# Designing a nanobody against an SseB family protein

Our target is an SseB family protein from Streptomycetaceae, possibly a single domain of it. The site we will look at combines hydrophobic strands, neighbouring loops and the side of a helix.

Here is the target: MLGDFRRTAVLVPFDEHDSLWTADFGGVRWICAFSDEAALADFARARGEAGRVRTYRTVLGARLLDVMVPMLPGPAGVALDAGADGGMLFPPVAGIVPDAVAVDLGGSR

And here is the starting nanobody, 113 residues long: QVQLQESGGGLVQPGGSLRLSCAASGTISSTSALGWYRQAPGKERELVASIIGDSYTDYAESVEGRFTISRDNVKNTLYLQMNSLKPEDTAMYYCRDFLRLSWGQGTQVTVSS

Here is the predicted structure of the unmutated complex.
Amino acid sequence: MLGDFRRTAVLVPFDEHDSLWTADFGGVRWICAFSDEAALADFARARGEAGRVRTYRTVLGARLLDVMVPMLPGPAGVALDAGADGGMLFPPVAGIVPDAVAVDLGGSR
Amino acid sequence: QVQLQESGGGLVQPGGSLRLSCAASGTISSTSALGWYRQAPGKERELVASIIGDSYTDYAESVEGRFTISRDNVKNTLYLQMNSLKPEDTAMYYCRDFLRLSWGQGTQVTVSS
């Protein structure tokens, strides 16, 4: 799954301010990514946010995890295909994101 | 798509406790992000507790130290233990998978003398 994702090009929407489309959950900022235009369109329509998506770019999963996640302030990850049955998260842990931006998901502190 | 069903709400006196349950109709992934939200009358829905994976928890400041979120992967159930309940905790409580877009019916918690 992770290796396949890293080698896969995904769609990354940007909002009306040319900022990455992200969602906050659980103290983590999630970059929203989609496997195709249908998945992106379905998610945007279901949330009533279709008018807020200005563009999208095709980005390799590895670039999302290794470059774009570290550019965000605080803990960040990738949410792939939110709203779809096959949706999944790539959380900010060692082995998924660079160690410098990884957090410990092994327990409450 | 996995369905989530809330239960365990009720009427409780201030200082009391309740445990909410969120039963899933199927297997919840070990990488899921799950949360409990609440909505009081006239207010927006707010996230009060979340768990990512098995144990990465986060709480709203208003409930920290009083509420505990947990999950049982064998029973496919998410829990919210609510202690030291206050009248301001009165709300409809919902569980939700972060990746899913739908909401359940919720379970009502009322804290009153």

Numbering runs sequentially along each chain, without an antibody scheme. Every structure and outcome here is a computer prediction, and none has been checked by experiment.

At the start, the nanobody's CDR2 lies along the target's Phe25 to Trp30 and reaches the loop around Leu105. CDR3 covers target Phe25, the stretch from Ala82 to Leu89, and the helix carrying Phe43 and Arg47. Each round mutates the running best and is compared with it.

## Round 1: Y56M

With Y56M, predicted affinity stays about level. In CDR2, Tyr56 rests against the target's Val103 and Leu105. Methionine keeps Leu105 and trades Val103 for Val28, so one hydrophobic contact seems to stand in for another. We keep the starting design.

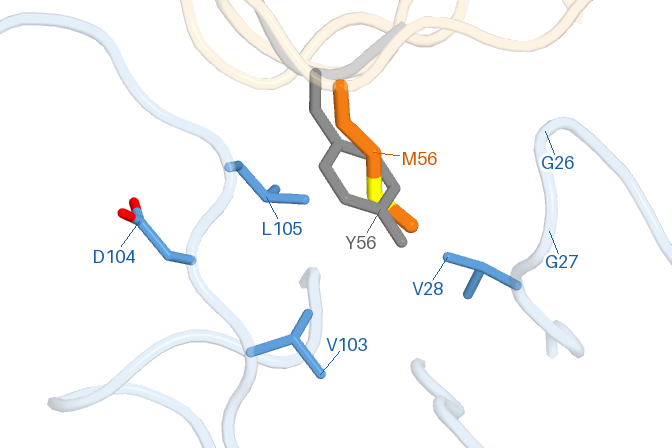
Y56M near target Val28, Val103 and Leu105, with the old side chain gray, the new one orange and target residues blue. Throughout, dashed lines are the polar contacts of just the one model drawn; the discussion ignores those that don't recur across predictions.

## Round 2: I52L/L99I

Predicted affinity decreases sharply with I52L/L99I, and the complex cannot be modelled reliably. Beforehand, Ile52 in CDR2 contacts target Gly26, Val28 and Trp30, while Leu99 in CDR3 lies against Ala82, Gly87, Met88 and Leu89. Both swaps only move a side-chain branch, and we cannot tell which matters. The pair is dropped.

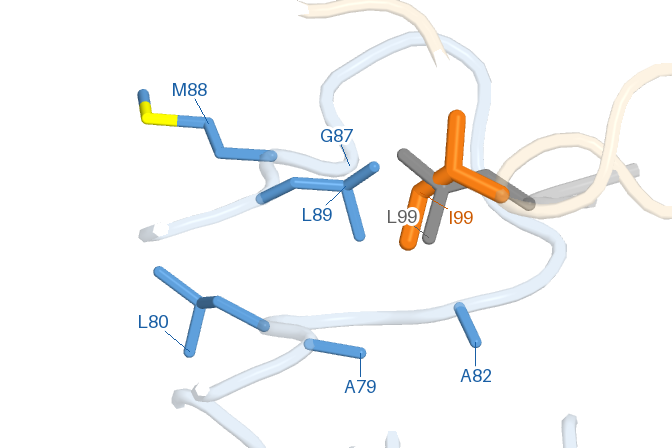
L99I among target Ala82, Gly87, Met88 and Leu89.

## Round 3: L34V

L34V leaves predicted affinity essentially unchanged. This CDR1 position only grazes the target's Phe25 with either side chain, so shortening it probably has little to disturb. Leucine stays.

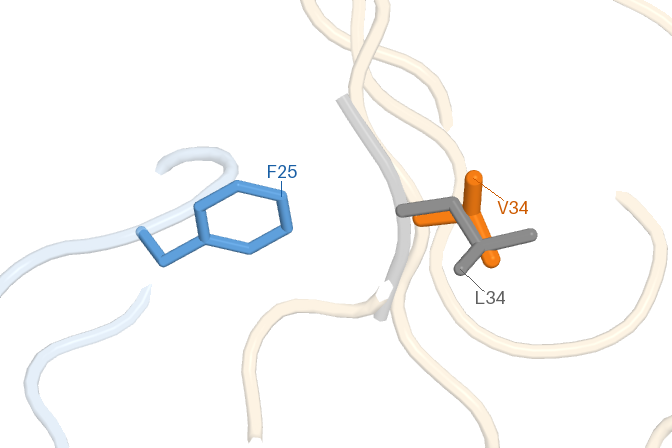
L34V beside target Phe25.

## Round 4: S32G/Y56T

S32G/Y56T brings a large decrease in predicted affinity, with no dependable binding pose. Ser32 in CDR1 only brushes target Leu89, but glycine could loosen the loop. Threonine also offers less surface than Tyr56 to target Val103 and Leu105. Either might contribute, and neither is kept.

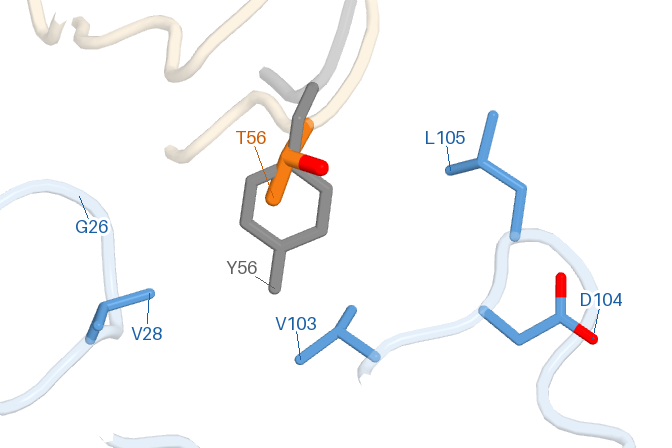
Y56T near target Val28, Val103 and Leu105.

## Round 5: Y56P/L101F

Predicted affinity increases with Y56P/L101F. In CDR3, Phe101 retains the leucine's contacts with target Phe43, Arg47 and Gly83 and adds Ala46, a plausible fit for a broad ring against a helix.

Pro56 gives up the tyrosine's packing and only skims target Gly106, but its neighbours adjust. Binder Ile52 and Ser55 now meet target Leu105, and Thr57 meets Gly26. Proline may be reshaping CDR2, although we cannot divide the credit. This becomes the running best.

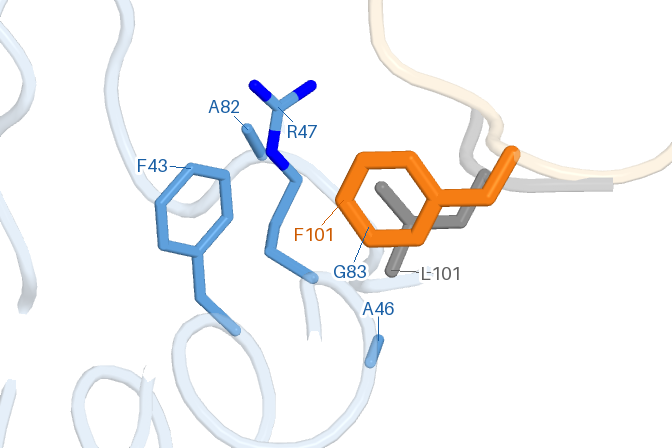
L101F with target Phe43, Ala46, Arg47 and Gly83.

## Round 6: S32Y/I52L/F101M

For S32Y/I52L/F101M, predicted affinity increases. Tyr32 reaches target Leu89 and Pro91, nonpolar surfaces that suit an aromatic ring. Leu52 keeps target Gly26 and Leu105 and adds Phe25 and Trp30. Met101, however, holds only Phe43 of its predecessor's partners.

The added packing in CDR1 and CDR2 may outweigh that loss, but no mutation is isolated. Notice that I52L, part of a large decrease in round 2, now appears in different company. All three carry forward.

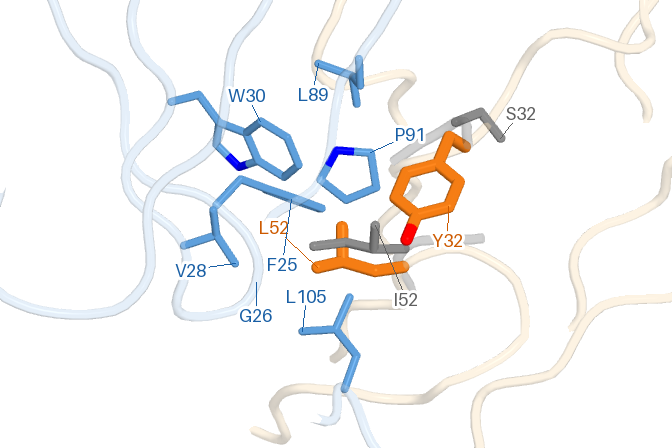
I52L and S32Y with target Phe25, Trp30, Leu89, Pro91 and Leu105.

## Round 7: D54H/P56Y/R100N

D54H/P56Y/R100N decreases predicted affinity. Position 54 in CDR2 has no stable contact either way. Tyr56 gains packing on target Leu105 and Arg109 and a hydrogen bond to the latter, but binder Leu52 and Ser55 lose their hold on Leu105.

In CDR3, Arg100 had lain against target Asp85 and hydrogen-bonded to the backbone of Asp85 and Gly87. The shorter asparagine does neither. These losses probably outweigh the gains, and the running best stands.

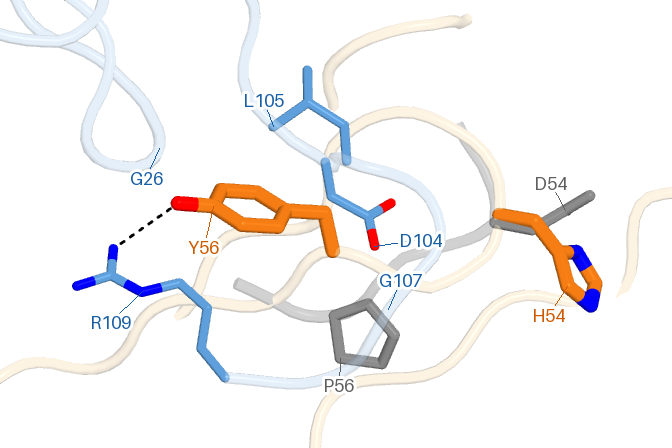
P56Y and D54H near target Asp104, Leu105 and Arg109.

## Round 8: S50K/D54L/R100M

Predicted affinity decreases steeply for S50K/D54L/R100M, which yields no trustworthy pose. Lysine puts a long, charged chain where the small Ser50 of CDR2 meets target Phe25. Leucine replaces an aspartate without steady target contacts, and methionine lacks Arg100's hydrogen-bond donors. Crowding and lost bonds are both possible causes. We discard the set.

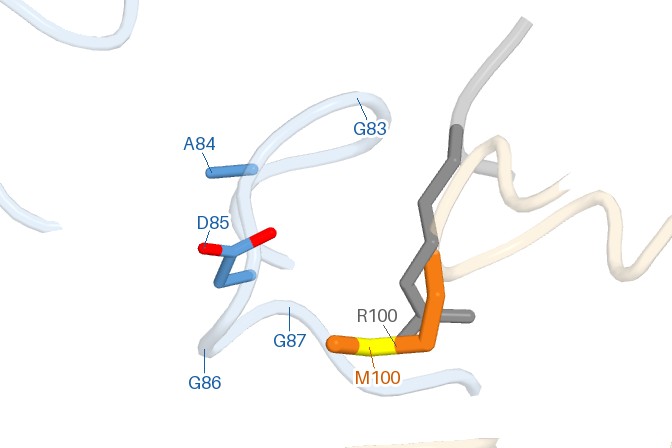
R100M beside the target loop from Gly83 to Gly87.

## Round 9: L34I/P56R/L99E

With L34I/P56R/L99E comes a large decrease in predicted affinity, and the pose is unresolved. Binder Leu34 and Pro56 have little direct contact to lose. Leu99, though, nestles among target Ala79, Ala82, Gly87, Met88 and Leu89. Burying a carboxylate there should be costly, making glutamate a likely but unproven cause. Nothing carries forward.

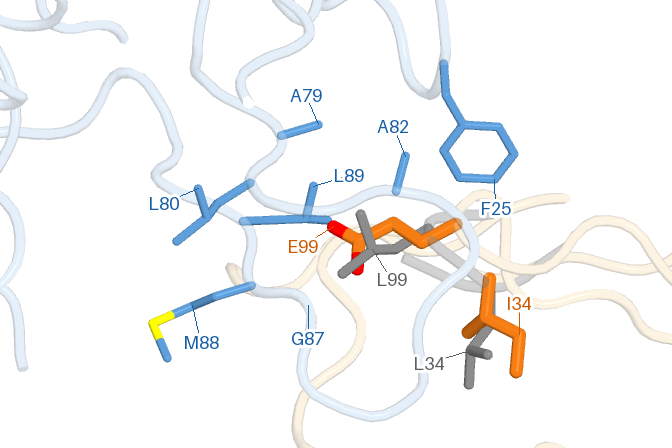
L99E and L34I, laid onto the earlier design's pose, with target Phe25, Ala79, Met88 and Leu89.

## Round 10: L34N/L52Q

L34N/L52Q decreases predicted affinity markedly, leaving no credible pose. Glutamine brings a polar amide to where Leu52 meets target Phe25, Gly26, Trp30 and Leu105. Position 34 hardly meets the target, but asparagine might unsettle the nanobody's own packing. Both leucines remain.

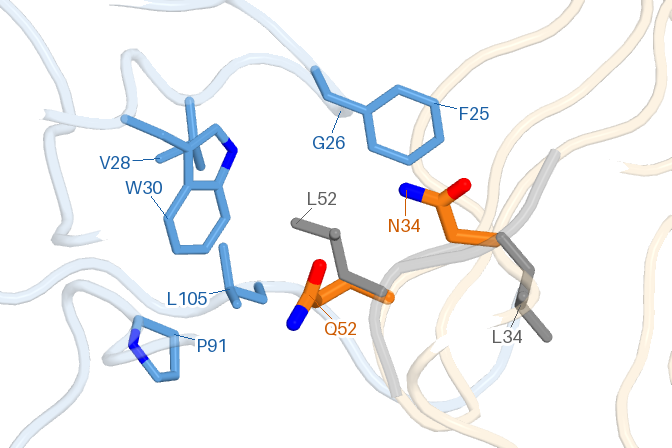
L52Q and L34N, laid onto the earlier design's pose, with target Phe25, Trp30 and Leu105.

## Round 11: L99I

On its own, L99I makes little difference to predicted affinity. Isoleucine preserves the leucine's packing partners and its backbone hydrogen bond to target Gly83. So this pocket appears to accept either shape, and round 2's decrease may reflect that particular pairing or the earlier background. We retain Leu99.

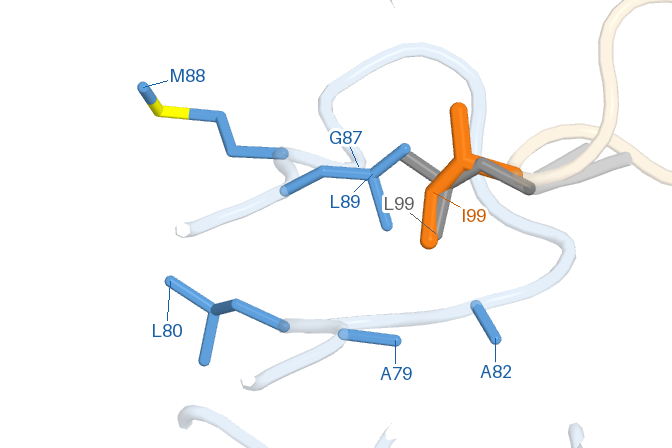
L99I among target Ala79, Ala82, Gly87, Met88 and Leu89.

## Round 12: T57Q

T57Q increases predicted affinity. Like threonine, Gln57 in CDR2 rests on target Gly26, but it also hydrogen-bonds to the backbone of Leu105. The longer side chain seems to bridge two target loops, giving its amide a partner without sacrificing packing. Here a single mutation earns the credit, and it joins the running best.

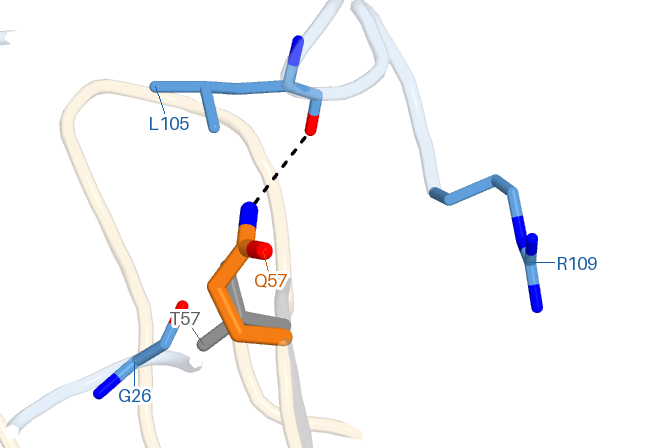
T57Q with target Gly26, Leu105 and Arg109.

## Round 13: S55Q

Predicted affinity holds roughly steady with S55Q. Binder Ser55 hydrogen-bonds to the backbone of target Leu105, whereas glutamine lies against Leu105 and Gly106. The packing apparently offsets the lost bond, and we stay with serine.

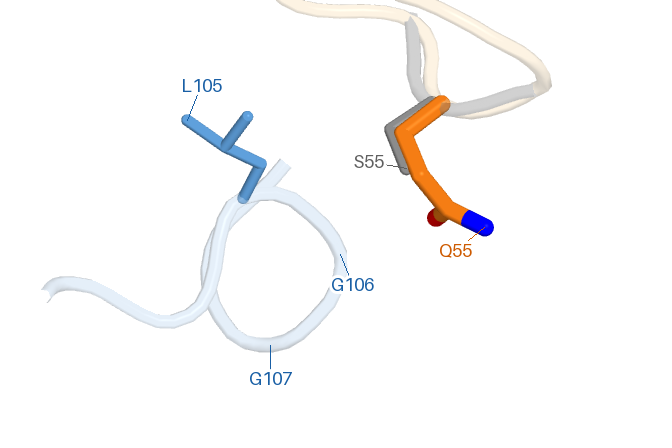
S55Q near target Leu105, Gly106 and Gly107.

## Round 14: L52I/P56Y/M101L

Restoring three starting residues with L52I/P56Y/M101L causes a large decrease in predicted affinity. Ile52 gains target Val28 but loses Trp30 and Leu105. Tyr56 takes up Leu105, while binder Gln57 loses both its packing and its hydrogen bond. Leu101 adds target Arg47 to the methionine's contacts with Phe43 and Gly83.

As in round 7, tyrosine's return accompanies lost contacts among its neighbours. That suggests Pro56 supports the arrangement of CDR2, though it is never tested alone. The running best is unchanged.

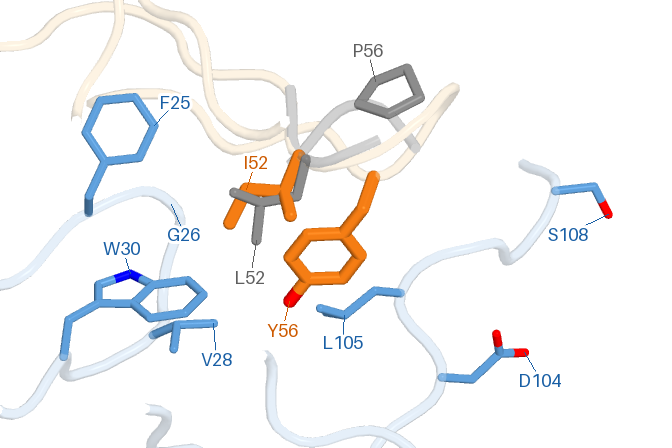
L52I and P56Y with target Phe25, Val28, Trp30 and Leu105.

## Round 15: L34Y/P56D

Predicted affinity decreases greatly with L34Y/P56D, and no convincing pose emerges. Neither original residue makes much contact with the target, so lost contacts do not explain this. A bulky Tyr34 could strain the nanobody, or Asp56 could alter CDR2. Both are set aside.

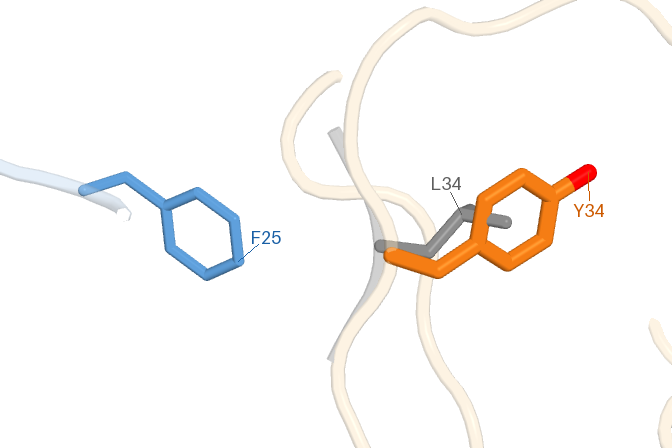
L34Y, laid onto the earlier design's pose, beside target Phe25.

## Round 16: M101I

M101I decreases predicted affinity. Isoleucine actually touches more of the target, adding Ala46 and Arg47 to Phe43 and Gly83. Elsewhere, however, binder Arg96 comes close to the like-charged target Arg47, binder Leu99 loses Ala79, and Arg100 loses its bond to Gly87. The branched side chain may shift CDR3 unfavorably, so methionine stays.

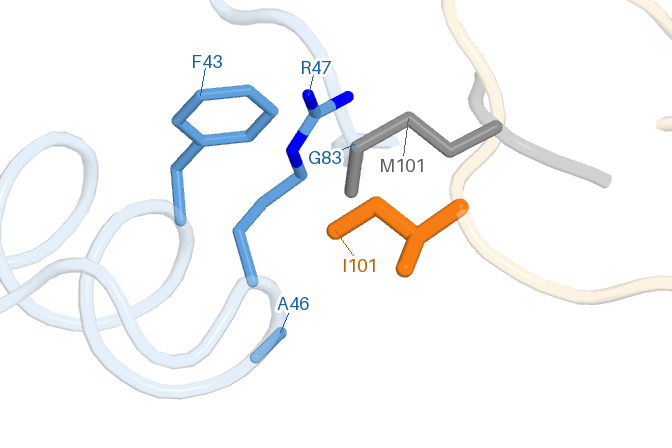
M101I with target Phe43, Ala46, Arg47 and Gly83.

## The resulting design

The overall best comes from round 12 and differs from the start by S32Y/I52L/Y56P/T57Q/L101M. Its predicted affinity is far higher, and its interface is modelled with confidence.

Its sequence is: QVQLQESGGGLVQPGGSLRLSCAASGTISSTYALGWYRQAPGKERELVASILGDSPQDYAESVEGRFTISRDNVKNTLYLQMNSLKPEDTAMYYCRDFLRMSWGQGTQVTVSS

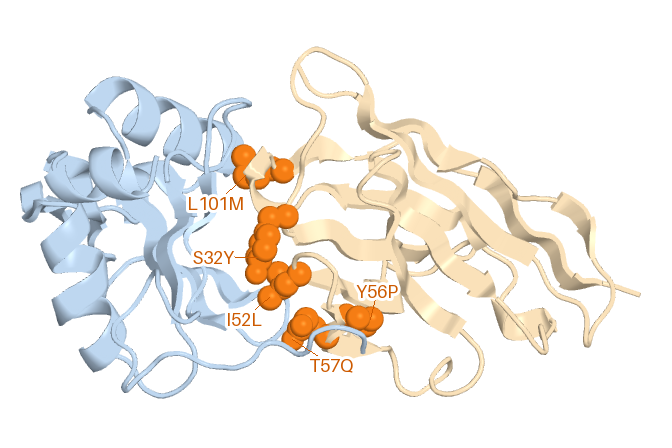
The whole final complex, with the target pale blue, the binder pale orange and side chains that differ from the start as orange spheres.

## What this target wants

The predictions favor hydrophobic cover for the target's strands. Binder Leu52 and Phe98 both meet target Phe25 and Trp30, with the small Ala33 and Ser50 also against Phe25. Tyr32 covers target Leu89 and Pro91, and position 99 takes leucine or isoleucine beside Met88. At 101, against target Phe43, methionine is preferred to isoleucine.

Around that core, the models favor hydrogen bonds to the target's loop backbones: Gln57 to Leu105, and Arg100 to Asp85 and Gly87. Gln57 is the one gain isolated by a single mutation. Pro56 seems to help through loop shape, while position 55 accepts serine or glutamine.

The predictions argue against polar or charged residues at binder positions 52 and 99, lysine at 50, tyrosine or asparagine at 34, and replacing Pro56 or Arg100 in the final design. Those warnings all come from combined mutations, so they are provisional. Finally, the models suggest keeping positive charge away from target Arg47, and judging each new contact alongside what its neighbours lose.